# Mutating a minibinder against a zinc-ribbon domain-containing protein

A proline in a target loop, surrounded by side chains from the binder's first helix, is the landmark of this site. The target is a zinc-ribbon domain-containing protein from Eubacteriales, and the binder is a 69-residue helical minibinder. All structures and effects on binding described here are computed predictions, not measurements.

Target sequence: MDHLMKEEREIFKGAANIQYQKGPASVLGYNKGGHLTLTNQRLIFIAHALNIGQKEYYIPLSEIKYAQNGFHILTPTPNMIKIECNSGEIYKFVVKGKEKETWKRLIMQYALEVKQKKTVESNTNVSVKFCSNCGNQILANAKFCGNCGMKIQQ

Starting binder: DSYEKVYDAASEVHDIILDGGDDFEEQVYKYLKKAKLSDKEQEMLVKSIKYNMPEYAEMVERVLDKLNN

In silico complex, binder last:
Amino acid sequence: MDHLMKEEREIFKGAANIQYQKGPASVLGYNKGGHLTLTNQRLIFIAHALNIGQKEYYIPLSEIKYAQNGFHILTPTPNMIKIECNSGEIYKFVVKGKEKETWKRLIMQYALEVKQKKTVESNTNVSVKFCSNCGNQILANAKFCGNCGMKIQQ
Amino acid sequence: DSYEKVYDAASEVHDIILDGGDDFEEQVYKYLKKAKLSDKEQEMLVKSIKYNMPEYAEMVERVLDKLNN
Repeated sequence: MDHLMKEEREIFKGAANIQYQKGPASVLGYNKGGHLTLTNQRLIFIAHALNIGQKEYYIPLSEIKYAQNGFHILTPTPNMIKIECNSGEIYKFVVKGKEKETWKRLIMQYALEVKQKKTVESNTNVSVKFCSNCGNQILANAKFCGNCGMKIQQ
Repeated sequence: DSYEKVYDAASEVHDIILDGGDDFEEQVYKYLKKAKLSDKEQEMLVKSIKYNMPEYAEMVERVLDKLNN
């Protein structure tokens, strides 16, 4: 079965465990193991075969609002990457420690490329860029990201 | 400090599990034996695993029971 769309190519793939939350409120969570794939267009998670429930998750890079380290007030969340989408959906992936920075870097790189392409097509008289930490759209002259608080370098 | 020790231990346990080896429980045992976590740190580790990978929490509890007895 071909999971890739036209002009879509795989960039990076690895084992992961997913936590999925369906809406902006944390109503339902689900945890399962599988494989995470980054393409030039999407983040794709395929759960191990014969899992109960939804086993395929597709996240268009254009829909990623930000990607950052996971956090929980009561317990450590090592190697967790939190993805929040424009819809308010939240995906959390636990990845291998050796791959964590590669995942974060590549997700940010390809999400920013997709968003920069869309920004150029839609408007050229407003100077904007995207936060390298979370992917949020910011003014080109901003000193701090309004979403994640990261200091923006010139 | 204790938070950093638990963070590192949970990270390594996650890596061992994600590698998918048939002997992952033995590998977790060998690692945790060297980590020498206090009782409180072991409690924090179990809570972290329950949150991050709940399907493996019983295995981690079993390993810790073995180390303490």

That proline is target P78, and binder residues Y7, A10, S11 and H14 rest against it. Binder helix 3 meets the same loop around T75 and P76, while helix 4 reaches target strand residues N17 and N31. Each mutant is made from, and compared with, the best design so far, called the baseline.

Mutant 1. D19E lengthens an acidic side chain in binder helix 1 that forms a salt bridge with target K96. The predicted verdict is an equivalent binder, so D19 stays. Glutamate makes the same bridge, suggesting that the flexible lysine accommodates either length.

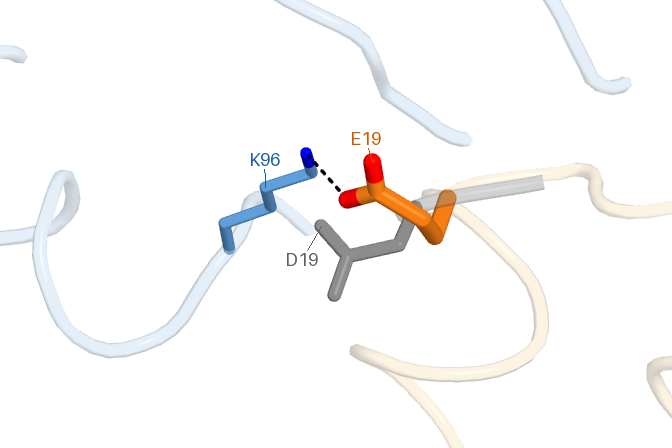
D19E beside target K96, with the old side chain in gray, the new one in orange and the target residue in blue. Throughout, dashed lines are the polar contacts of just the one model drawn; the text counts only contacts that most of the models share.

Mutant 2. A10L enlarges the helix 1 alanine that rests on target P78. This mutant is predicted to bind far more weakly than the baseline and is dropped. It cannot be placed reliably on the target, so its contacts are unknown. Leucine probably needs more room than the proline leaves.

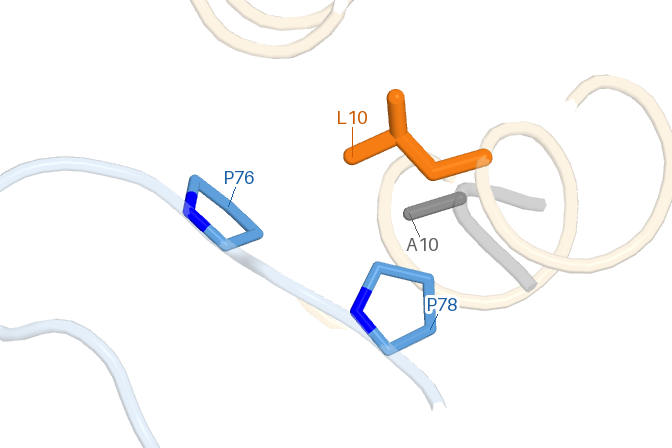
A10L with target P76 and P78.

Mutant 3. G21A adds a methyl group to a binder loop residue that has no lasting contact with the target. The prediction is that it may make the binder more potent, and it joins the baseline. Alanine makes no lasting contact either, so contacts do not explain the gain. It may help by restricting the loop's flexibility.

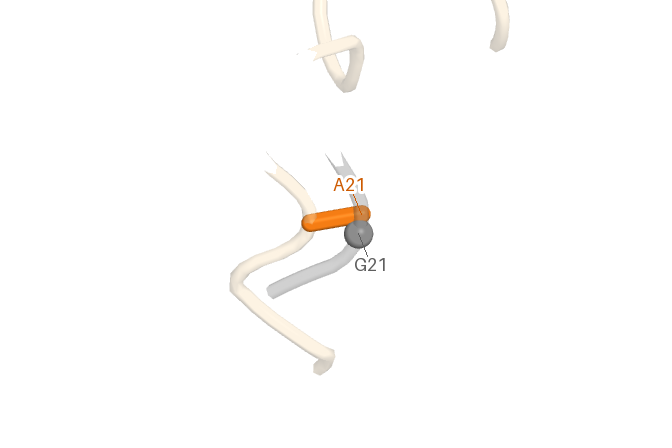
G21A, with no target residue near enough to show.

Mutant 4. D15N removes the charge from a helix 1 residue that lies against target K96 and hydrogen-bonds to the backbone of G97. With it in place, the binder is expected to bind worse, so D15 stays. Asparagine keeps the hydrogen bond but loses the K96 contact, and binder N52 parts from target M80. A negative charge plausibly suits the neighboring lysine better.

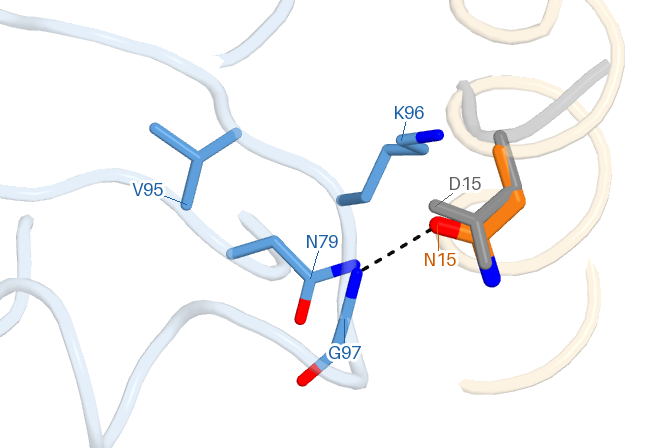
D15N with target N79, V95, K96 and G97.

Mutant 5. H14L replaces a helix 1 histidine that touches target P78 and V94 and hydrogen-bonds to the P78 backbone. For predicted binding, the mutation is beneficial, and it is carried forward. Leucine gives up that bond and nestles against target P78, N79 and V94. Elsewhere, binder D15 gains a hydrogen bond to target N79 and binder M44 meets target P76, while binder N52 leaves target M80. Nonpolar packing between proline and valine appears to outweigh the lost bond.

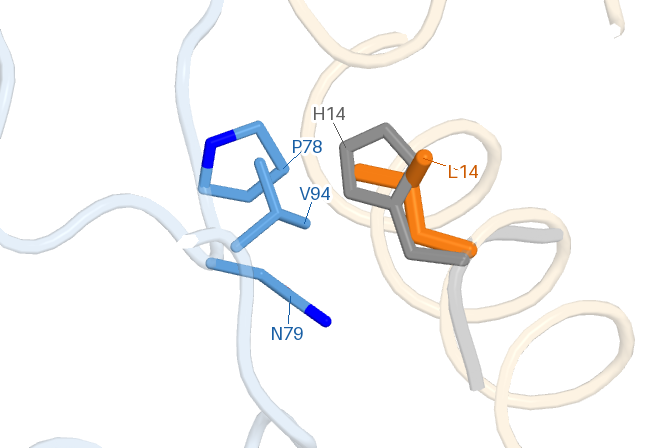
H14L with target P78, N79 and V94.

Mutant 6. E12K reverses the charge of a helix 1 residue with no persistent target partner. The computed verdict is an equivalent binder, and E12 is retained. Lysine finds no partner either, which probably explains the indifference.

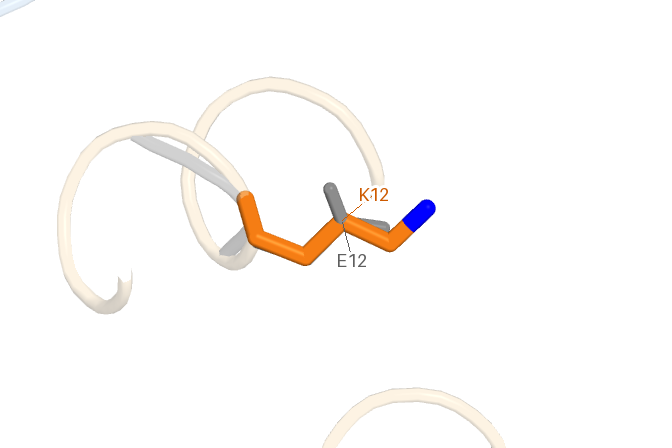
E12K, with no target residue within drawing range.

Mutant 7. E55D shortens the helix 4 glutamate that hydrogen-bonds to target N17. The mutant is modelled to bind about as strongly as the baseline, which stands. Aspartate loses that bond and only grazes target N31, while the backbone of binder N52 gains a hydrogen bond to N31. Either the original bond contributes little or the new one compensates.

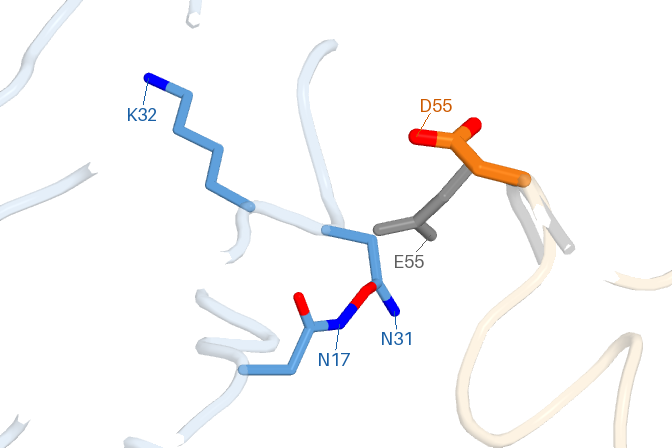
E55D with target N17, N31 and K32.

Mutant 8. A10S adds a hydroxyl to the binder alanine lying against target P78. It is predicted to leave the binder about equally potent and is not adopted. Serine keeps the proline contact. Taken with A10L, this suggests that small size matters more here than strict hydrophobicity.

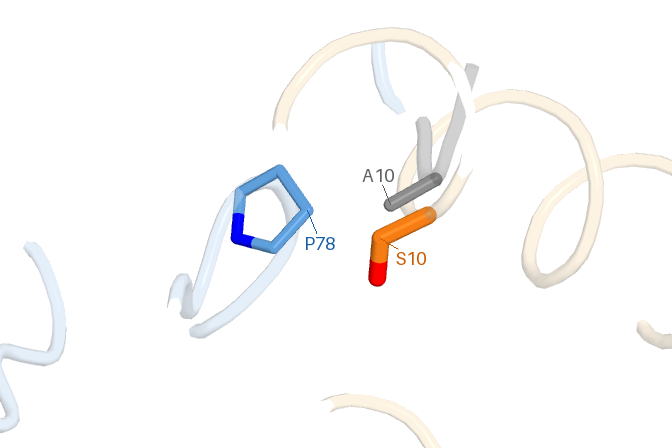
A10S with target P78.

Mutant 9. L14D puts a carboxylate where the binder's leucine touches target P78, N79 and V94. With aspartate in place, predicted binding is worse, and L14 remains. Of those contacts, only V94 survives. Binder D15 loses its bond to target N79, and among other shifts, binder N52 moves its hydrogen bond from the target backbone at P76 to P78. A short, charged group is probably a poor match for this largely nonpolar patch.

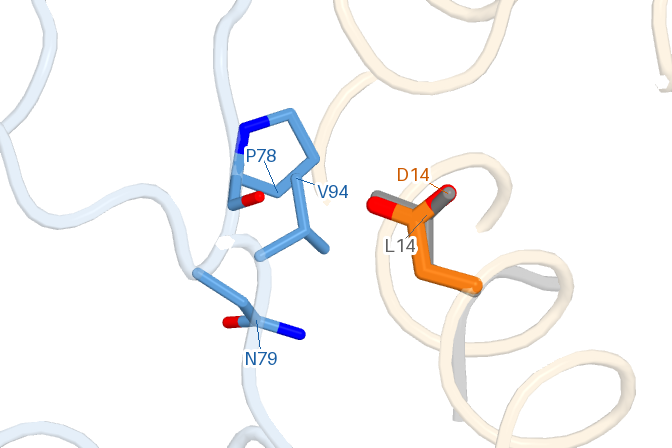
L14D with target P78, N79 and V94.

Mutant 10. E55Q turns the helix 4 glutamate, hydrogen-bonded to target N17, into a neutral amide of similar length. The computed effect on binding is beneficial, and Q55 enters the baseline. Glutamine keeps the N17 bond and also leans on target N31. Since the two acids perform alike, the gain may come from removing the charge, from the added packing, or from both.

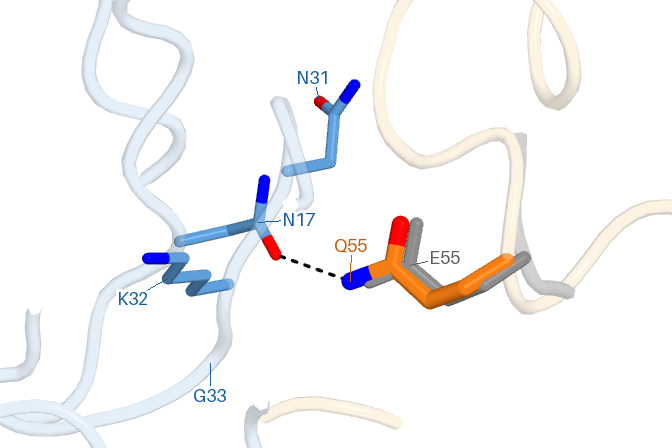
E55Q with target N17, N31, K32 and G33.

Mutant 11. L18M changes the helix 1 leucine seated among target A15, A16, V94, V95 and K96. The predicted verdict is a severely impaired binder, so L18 stays. Methionine touches the same residues, although binder L14 loses contact with target V94. These contacts hardly explain so large a drop. Branched leucine may fill the space more snugly than flexible methionine does.

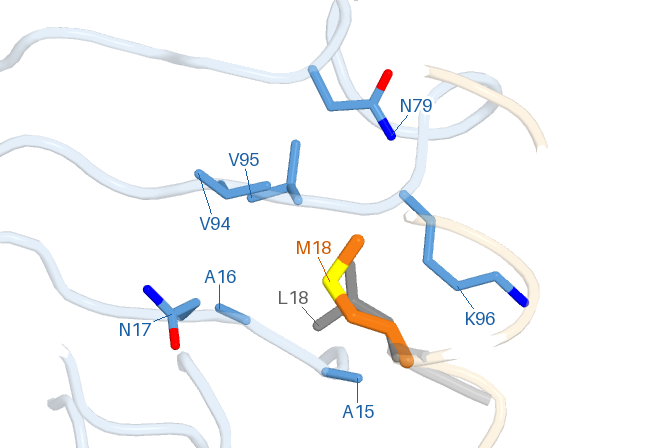
L18M with target A15, A16, N17, N79, V94, V95 and K96.

Mutant 12. M44Q makes a polar residue of the helix 3 methionine that touches target P76. This mutant is expected to bind about as strongly as the baseline, and M44 is kept. Glutamine leaves the proline and merely brushes target L74 and T75, suggesting that the methionine contact is peripheral.

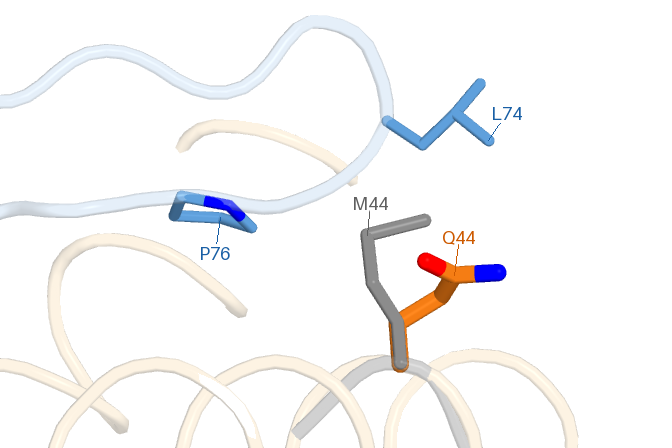
M44Q with target L74 and P76.

Mutant 13. N52F replaces a helix 3 asparagine whose side chain hydrogen-bonds to the target backbone at P76 and whose own backbone bonds to target Q19. The mutation is predicted to render the binder far less potent and is discarded. Phenylalanine spreads over target P76, T77, P78, M80 and V94, and its backbone now bonds to target N17. Touching more residues is no guarantee of a better fit: the ring cannot replace the bond to P76 and may crowd the loop.

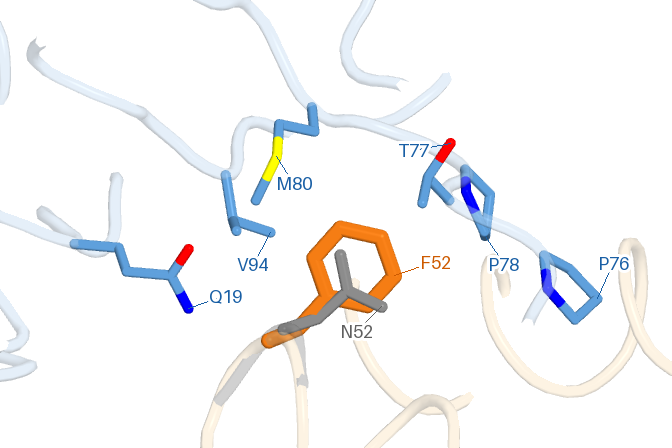
N52F with target Q19, P76, T77, P78, M80 and V94.

Mutant 14. L14D is now made in the baseline carrying Q55, where the leucine touches target P78 and V94. With this mutation, the binder is modelled to bind worse, and leucine stays. Aspartate again keeps only V94, while binder N52 again shifts its bond from target P76 to P78 and meets V94. The repetition supports the idea that this patch prefers a nonpolar partner.

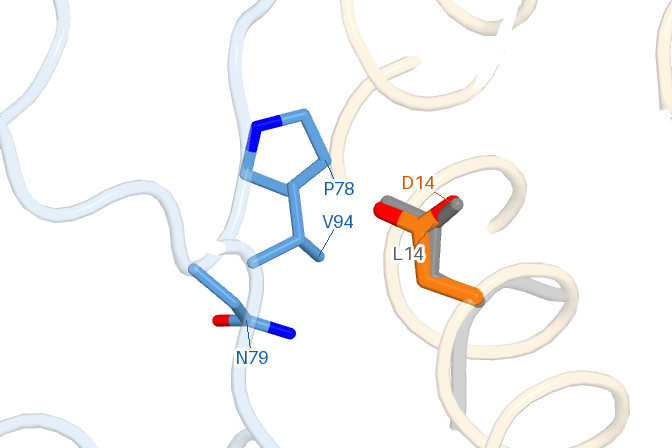
L14D with target P78, N79 and V94.

Mutant 15. S48N enlarges a helix 3 serine that hydrogen-bonds to the target backbone at P76 and, through its own backbone, to target T75. For predicted binding, the mutation is strongly detrimental, so S48 is retained. Asparagine still bonds to both residues, but reaches T75 through its side chain, and binder M44 loses touch with target P76. The extra bulk may push the helix away from the loop.

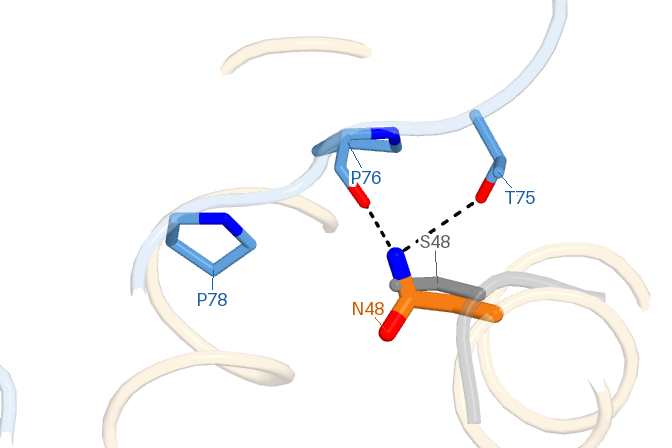
S48N with target T75, P76 and P78.

Mutant 16. L14K places a positive charge where the binder's leucine meets target P78 and V94. The computed verdict is a greatly impaired binder, and the baseline holds. Lysine keeps V94 but trades packing against P78 for a hydrogen bond to its backbone. Binder Y51 loses target T75, and binder N52 exchanges its bonds to target Q19 and P76 for contacts with N17 and V94. Histidine, aspartate and lysine all trail leucine, so nonpolar packing is probably what counts here.

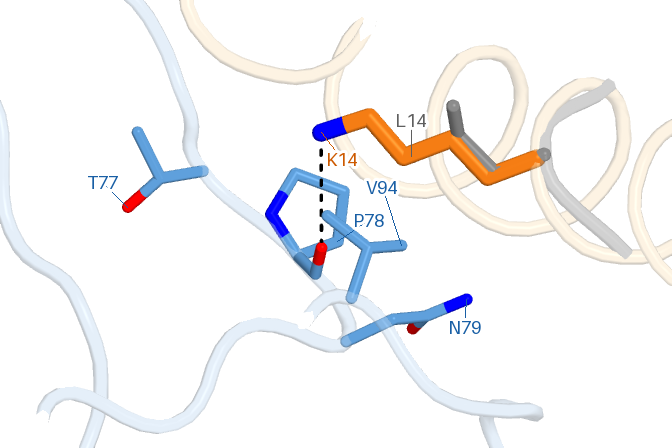
L14K with target T77, P78, N79 and V94.

The best design overall carries G21A, H14L and E55Q. It is predicted to bind far better than the starting binder, with a confidently modelled interface.

Final binder: DSYEKVYDAASEVLDIILDGADDFEEQVYKYLKKAKLSDKEQEMLVKSIKYNMPQYAEMVERVLDKLNN

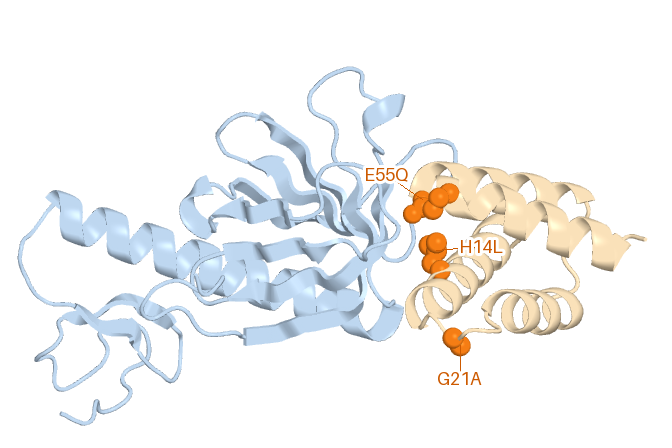
The whole final complex, with the target in pale blue, the binder in pale orange and the side chains that differ from the start as orange spheres.

Against this target, the predictions favor a close fit around the loop from T75 to P78, together with nonpolar packing near V94. In binder helix 1, that means a small residue at position 10, leucine at 14 and 18, and aspartate over asparagine at 15. Either acid at binder position 19 can pair with target K96. In helix 3, they favor the compact hydrogen bonders S48 and N52 facing the target backbone, alongside binder Y51, which makes broad contacts but is untested here. They also prefer glutamine at binder position 55, beside target N17 and N31, and alanine over glycine at binder loop position 21.

Binder positions 12 and 44 tolerate the mutations tried. The predictions argue against extra bulk at 10, 48 or 52, either charge at 14, and methionine at 18, even where the replacement touches just as many target residues.